Antibody Fv designs against a Bacillota aspartate dehydrogenase

This site on aspartate dehydrogenase from Bacillota posed a problem of mixed chemistry. A binder had to cover hydrophobic side chains on a strand and a neighbouring helix while accommodating the acidic groups and arginines around them. All structures and outcomes here were computed, and none was confirmed by experiment.

Target: MFRIFKAKEKKRLTYDRETQKPVIRCSICTGEQVAGFKDIHTGKFTDICLIRNETDLQEFKEMYGITDIGKEF

Starting design: VH: QVQLQQSGPRLVRPSQTLSLTCAISGDSITSAVIYWSWIRQSPSRGLEWLGRTYYTFSFKNDYAVSVKSRITVNPDTSRNQFTLQLNSVTPEDTALYYCARIPHRDKENIIWGQGTLVTVSS VL: QSALTQPASVSGSPGQSITISCTGTSSDVRLLGSVSWYQQHPDKAPKVLLYEVSKRASGVSSRFSGSKSGNTASLTISGLQAEDQADYHCSSPLNIDQMVFGGGTKLTVL

Backbone model:
């Protein structure tokens, strides 16, 4: 029996790969992790989402097409 | 300037559902790393965190263990608001209910709604 | 029963220092370093005094200080004044997905 269903199109988000670096900011005090982008010239960090588990991390990486991301404290 | 405006009934009968709304102005309910929270206060229990909703690539919810079976927090992006729904209320749910905007970081910037005193009685 | 224990009341005279404690109630309850303290006067919403254990919110007097040791956070009020008479609450993330308040402490200034 065939099932025909319409796959929901995933929107890819973008970031400026020339000026922004994906980073996970880790708080030693709270243990909280926040994924975001650091401006490589100014050092300004833009928070995008909380990372509470590996699933959150993979979702962030997939949404922005990120393969490698480092942690900073 | 961010403001939270609460609305909802002040009297609810036992076994019914308590519903409150928190309207957001000056910010978006989809703002990154913000916990849109419900907190209540009673003389016998003090301040009690009930739950929150927050947005990443979808809305997620966290609920206090004590009310987890009865609570739902519903975000509404079109109206820029979030609601508290607490089922099967008893007189012990009588409290002053607050919504709050709680940043996950730099919590000095917490913003509270004006509070809604809800009485649960026959 | 709250997962964070505060004394129900504390008192002091003007000019004295007092300390209010906030302690996790089991070895599995831990303060994650994001402990906040709130002051609440009658008929008003709580106001943030301290966040991240020891950071003062904007406009808060340096008479308010915070510390943490093990699973106990402390709020210290030095140079006690009459207007410090209020309820004081602590809060902390309990785990990644839970937040809790302490039971609250009524401060009386004699």
């Amino acid at each position: 029996m065939f099932r025909i269903f319409k796959a929901k199109e995933k929107k890819r988000l973008t970031y400026d790969r020339e000026t922004q670096k994906p980073v996970i900011r880790c708080s030693i005090c709270t243990g909280e992790q926040v994924a975001g982008f650091k401006d490589i010239h100014t050092g300004k960090f833009t928070d995008i989402c909380l990372i509470r588990n590996e699933t959150d991390l993979q979702e962030f990486k997939e949404m922005y097409g990120i393969t490698d991301i480092g942690k900073e404290f | 300037q961010v403001q939270l405006q609460q609305s909802g009934p002040r009297l609810v009968r036992p076994s019914q559902t308590l519903s409150l709304t928190c309207a957001i102005s000056g910010d978006s309910i989809t703002s990154a790393v913000i916990y849109w929270s419900w907190i209540r206060q009673s003389p016998s229990r003090g301040l009690e965190w009930l739950g929150r909703t927050y947005y990443t690539f979808s809305f997620k919810n966290d609920y206090a263990v004590s009310v987890k079976s009865r609570i739902t927090v519903n975000p509404d992006t079109s109206r820029n608001q979030f609601t508290l729904q607490l089922n099967s209320v008893t007189p012990e749910d009588t409290a002053l209910y607050y919504c709050a905007r709680i940043p996950h970081r730099d919590k000095e910037n917490i913003i509270w709604g004006q509070g809604t005193l809800v009485t649960v009685s026959s | 029963q709250s997962a964070l224990t505060q004394p129900a009341s504390v008192s002091g005279s003007p000019g004295q220092s007092i300390t209010i404690s906030c302690t996790g109630t089991s070895s599995d309850v831990r303060l994650l370093g994001s402990v906040s303290w709130y002051q609440q006067h009658p008929d008003k919403a709580p106001k943030v005094l301290l966040y991240e254990v020891s950071k003062r919110a904007s406009g808060v007097s340096s008479r308010f200080s915070g510390s943490k040791s093990g699973n106990t956070a402390s709020l210290t009020i030095s140079g006690l004044q009459a207007e410090d008479q209020a309820d004081y609450h602590c809060s902390s993330p309990l785990n990644i997905d839970q937040m809790v308040f302490g039971g609250g402490t009524k401060l009386t200034v004699l």

Binder residues carry H: for the heavy chain or L: for the light chain, and target residues have no prefix. Numbering is sequential along each chain.

1. The first candidate carried H:A32G + H:K107P. H:Ala32 in CDR-H1 had rested against Ile48, while H:Lys107 had no consistent target contact. The binder was predicted to lose affinity relative to the starting design, which remained the incumbent. It could not be placed reliably, so contacts offered no explanation, though either swap might have disturbed a loop.

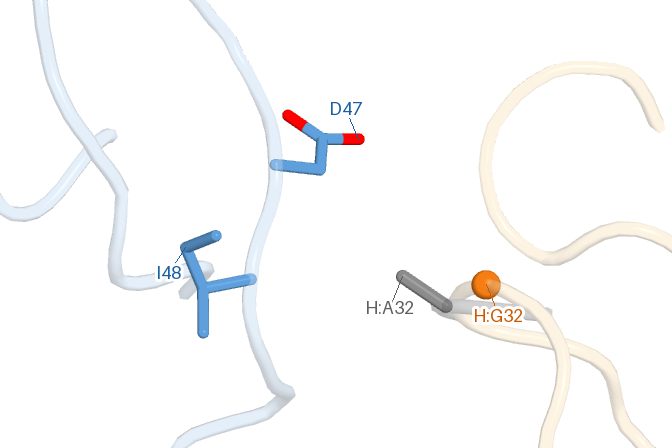
H:A32G near Asp47 and Ile48, with the old side chain gray, the new one orange and target residues blue. Here and below, any dashes link polar atoms that lie close in one sampled model; the text counts only contacts that most of the models share.

2. H:Y35F + L:S34Y removed the hydroxyl from a ring lying against Leu50 and enlarged a serine that grazed Thr30. Predicted affinity was about unchanged, and the incumbent stayed. The binding geometry was too uncertain to show what either new ring did.

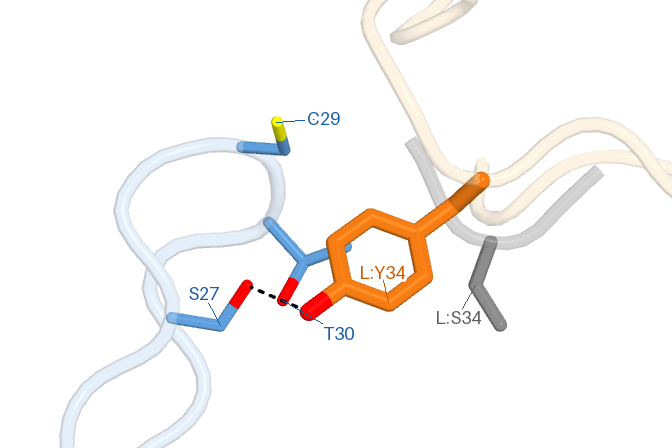
L:S34Y near Ser27, Cys29 and Thr30.

3. H:Y35F + H:H104F + H:R105N paired the same tyrosine swap with changes in CDR-H3. H:His104 had covered Glu32, Val34 and Leu50, and H:Arg105 had formed a salt bridge with Asp47 close to Arg25. This candidate was modelled to bind about as strongly as the incumbent and was not kept. Both phenylalanines preserved the packing, and H:Asn105 hydrogen-bonded to Asp47. Relief of repulsion from Arg25 may have offset the lost salt bridge.

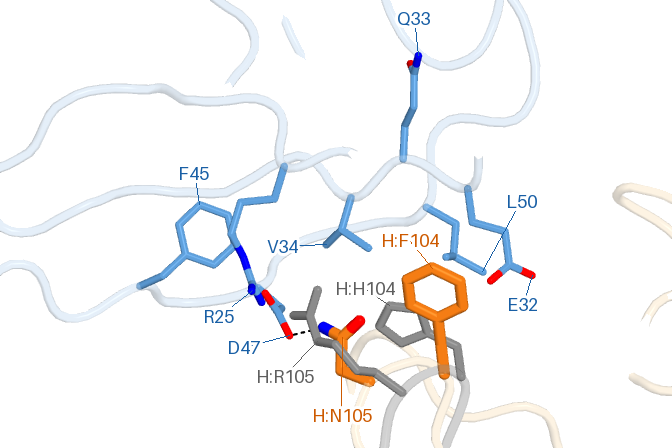
H:H104F + H:R105N with Arg25, Glu32, Val34, Asp47 and Leu50.

4. H:D106N + L:I96K replaced an aspartate with no lasting target contact and a CDR-L3 isoleucine that leaned on Arg52. The prediction was rough parity in affinity, leaving the incumbent in place. L:Lys96 hydrogen-bonded to the Arg52 backbone, L:Asp97 gained a salt bridge with Arg52, and H:Thr56 reached Leu50. However, H:Phe57 lost Tyr64, so gains and losses may have cancelled.

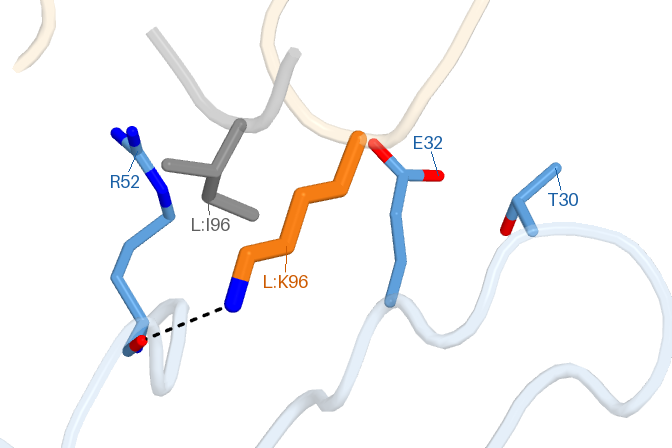
L:I96K near Thr30, Glu32 and Arg52.

5. Next came H:F57N + L:L32Y + L:I96N. H:Phe57 in CDR-H2 had nestled among Cys49 and the helical residues Glu59, Phe60, Met63 and Tyr64. L:Ile96 had met Arg52, and L:Leu32 had no regular partner. Computed affinity was essentially unchanged, and the incumbent stayed. No dependable pose emerged to explain why losing so well connected a ring was tolerated.

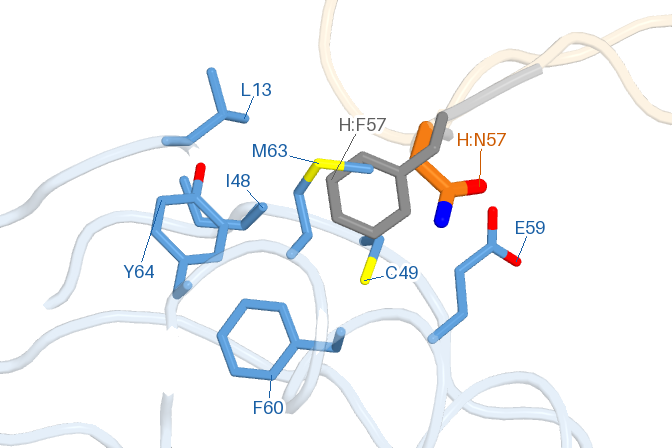
H:F57N laid onto the earlier design's pose, near Cys49, Glu59, Phe60, Met63 and Tyr64.

6. H:A32W + L:D97E enlarged the alanine beside Ile48 and lengthened an aspartate that brushed Arg52. This candidate was expected to bind more weakly than the incumbent and was dropped. Its placement was unresolved, so crowding of the strand by tryptophan was only a possible cause.

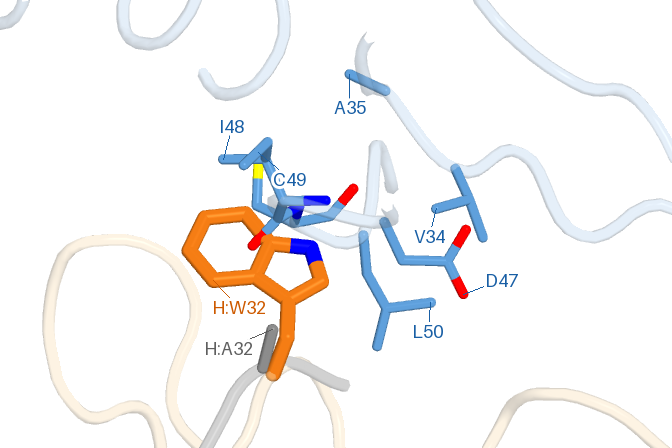
H:A32W laid onto the earlier design's pose, near Val34, Asp47, Ile48, Cys49 and Leu50.

7. H:F57L + H:R105L put leucines in place of the ring against the helix and the arginine paired with Asp47. The binder showed a predicted loss of affinity, and the incumbent stayed. No trustworthy contacts were available. Leucine offers less surface than phenylalanine and cannot form a salt bridge, and either difference might have mattered.

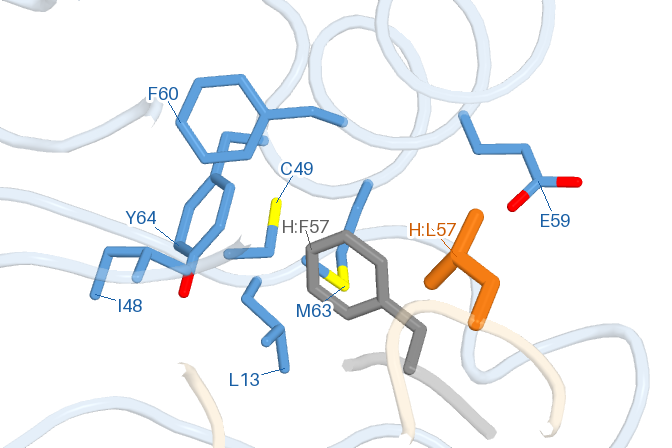
H:F57L with Cys49, Glu59, Phe60, Met63 and Tyr64.

8. L:G33N + L:I96L changed a CDR-L1 glycine that skimmed Cys29 and Thr30, along with the isoleucine on Arg52. Predicted affinity improved, and this candidate became the incumbent. L:Asn33 settled against Cys29, while L:Leu96 met Glu32 and hydrogen-bonded to Arg52 through its own backbone. Closer light-chain contact probably outweighed a new approach of like charges between H:Arg52 and target Arg52, though neither swap was tested alone.

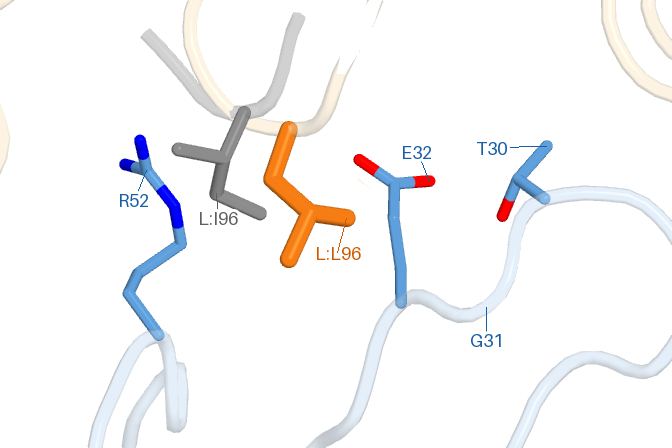
L:I96L near Thr30, Gly31, Glu32 and Arg52.

9. H:Y54W + L:L96G altered that leucine and a CDR-H2 tyrosine that lay across Leu50 and Arg52, hydrogen-bonding to the latter. The candidate was computed to bind about as strongly as the incumbent and was not adopted. Tryptophan kept the packing without the hydrogen bond, and glycine scarcely reached Arg52. H:Phe57 gained Ile48, but L:Asp97 neared the like-charged Glu32 and H:Lys60 lost a salt bridge with Asp56. Aromatic packing may have compensated for the polar losses.

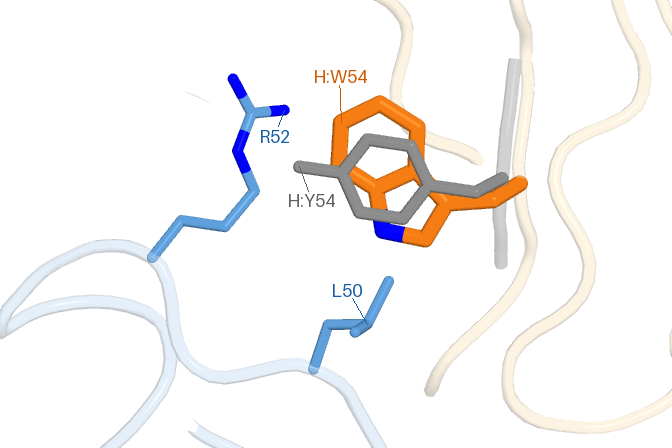
H:Y54W with Leu50 and Arg52.

10. H:A32G + H:Y54V + H:S58F replaced the alanine on Ile48, the tyrosine on Leu50 and Arg52, and a serine at the edge of Glu59. The prediction was a large loss of affinity, and the incumbent stood. The complex was poorly defined. Since tryptophan had been tolerated at H:54, losing the ring there was a plausible cause, but the other swaps could have contributed.

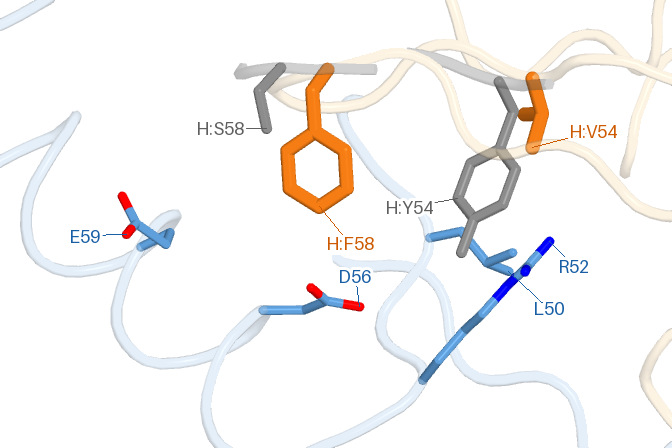
H:Y54V + H:S58F near Leu50, Arg52, Asp56 and Glu59.

11. H:T56S removed a methyl group from a CDR-H2 residue that had pressed against Cys49. Modelled affinity improved greatly, making this the incumbent. Serine only lightly contacted Cys49, Leu50 and Glu59, while H:Tyr35 gained a hydrogen bond to Arg52. The gain belonged to this swap alone, perhaps because the branched threonine had kept neighbouring residues from seating well against the target.

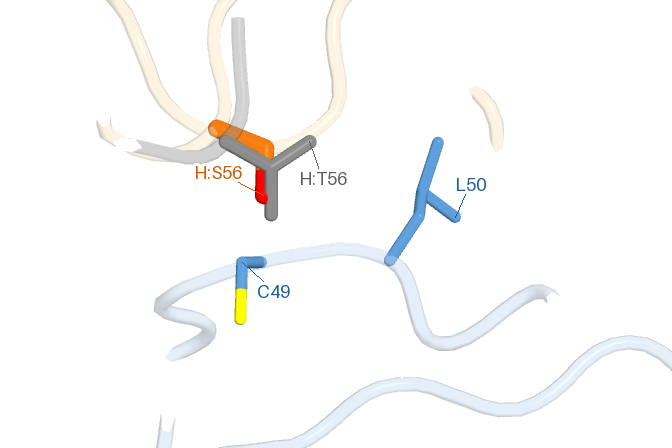
H:T56S beside Cys49 and Leu50.

12. H:A32P + L:V29P + L:D97E changed the alanine on Ile48, a valine with no persistent target contact and the aspartate at the fringe of Arg52. The binder showed a predicted gain in affinity, and all three swaps were carried forward. Their own contacts stayed much the same, but H:Ser56 gained a hydrogen bond to the Leu50 backbone. Proline restricts the backbone, so either proline may have steadied a useful loop shape.

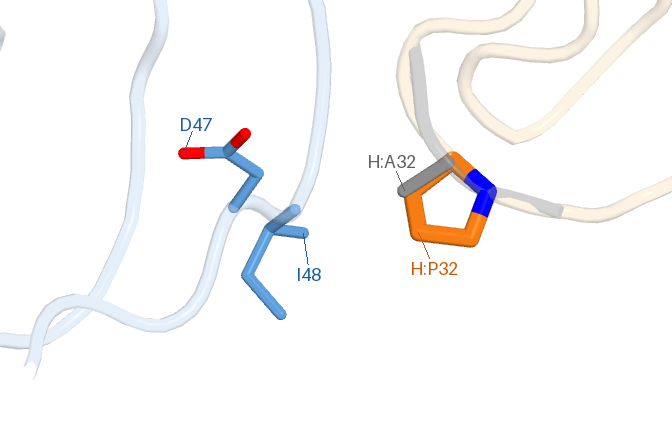
H:A32P beside Asp47 and Ile48.

13. H:F57I + L:L96R + L:E97D replaced the ring now spanning Ile48, Cys49 and the helix, the leucine on Glu32 and Arg52, and the glutamate just reaching Arg52. Predicted affinity was sharply reduced, and the incumbent stayed. H:Ile57 missed Ile48 and Tyr64, and H:Val33 lost Val34. L:Arg96 hydrogen-bonded to Arg52, H:Ser56 met Cys49 and H:Lys60 paired with Glu59. Thinner hydrophobic packing, possibly with the extra positive charge near Arg52, may have outweighed those contacts.

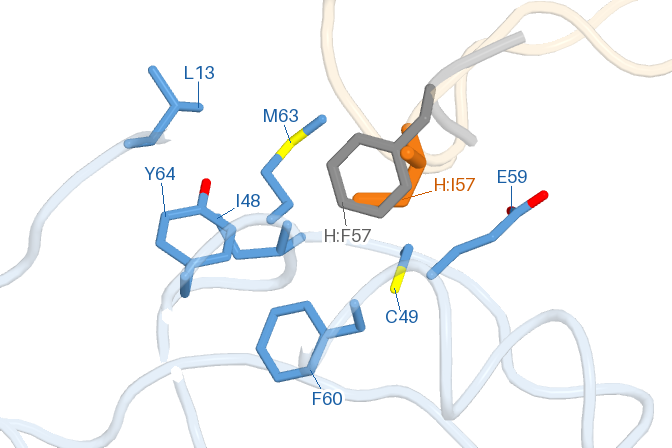
H:F57I with Ile48, Cys49, Glu59, Phe60, Met63 and Tyr64.

14. H:P32A + L:N33D restored alanine beside Ile48 and replaced an asparagine that lay against Cys29 and hydrogen-bonded to its backbone. This candidate was predicted to bind more weakly than the incumbent and was set aside. Both positions kept their packing, but the hydrogen bond vanished. Aspartate's lack of a side-chain donor or alanine's greater flexibility could have been responsible.

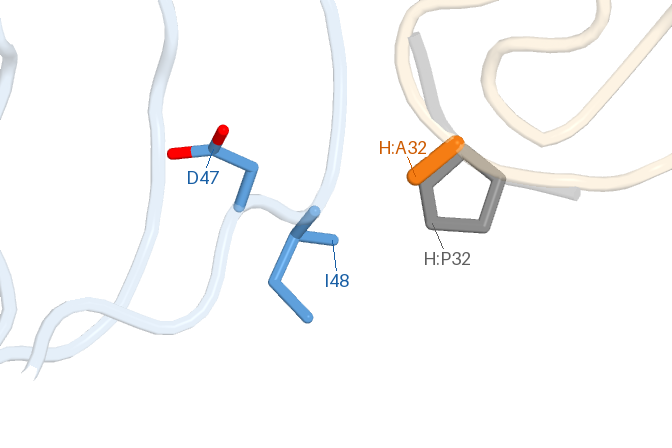
H:P32A beside Asp47 and Ile48.

15. H:P32G + L:E97D removed the proline on Ile48 and shortened the glutamate near Arg52. The binder showed a computed loss of affinity relative to the incumbent, which was retained. Glycine made no stable contact, H:Val33 lost Val34, and H:Ser56 lost its bond to the Leu50 backbone, although H:Tyr35 gained one to Glu32. A looser CDR-H1 was a plausible reason, consistent with the earlier glycine candidates, though none isolated that swap.

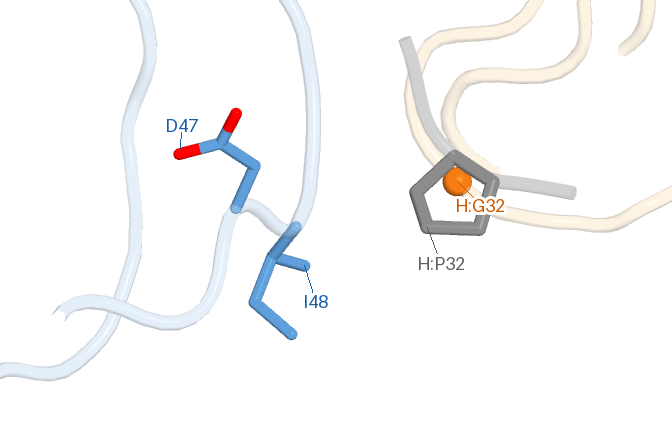
H:P32G beside Asp47 and Ile48.

The best design overall was candidate 12, carrying H:A32P + H:T56S + L:V29P + L:G33N + L:I96L + L:D97E. Its predicted affinity was far better than that of the start, and its interface was modelled with moderate confidence.

Final design: VH: QVQLQQSGPRLVRPSQTLSLTCAISGDSITSPVIYWSWIRQSPSRGLEWLGRTYYSFSFKNDYAVSVKSRITVNPDTSRNQFTLQLNSVTPEDTALYYCARIPHRDKENIIWGQGTLVTVSS VL: QSALTQPASVSGSPGQSITISCTGTSSDPRLLNSVSWYQQHPDKAPKVLLYEVSKRASGVSSRFSGSKSGNTASLTISGLQAEDQADYHCSSPLNLEQMVFGGGTKLTVL

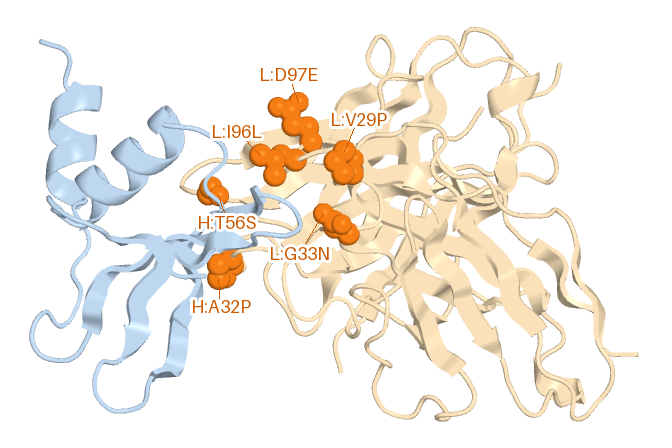
The whole final complex, with the target pale blue, the binder pale orange and side chains that differ from the start as orange spheres.

The predictions favoured a heavy chain fitted closely along Ile48, Cys49 and Leu50. The clearest preference was for the smaller serine over threonine at H:56. The best design also had proline at H:32 against Ile48, H:Val33 along the strand, aromatic rings at H:35 and H:54 engaging Leu50 and Arg52, and H:Phe57 reaching the helix. Around this core, H:Lys60, H:Asp62 and H:Arg105 formed salt bridges with Asp56, Arg52 and Asp47, although a neutral hydrogen-bonding partner for Asp47 was tolerated. On the light chain, the favoured combination was an amide at L:33 for the Cys29 backbone and leucine at the fairly permissive L:96.

The predictions disfavoured combinations containing glycine or tryptophan at H:32, valine at H:54, aspartate at L:33 or arginine at L:96. They also disfavoured those with leucine or isoleucine at H:57, although a candidate with asparagine there held level. All these cautions came from grouped swaps, so they were less certain than the preference for H:Ser56.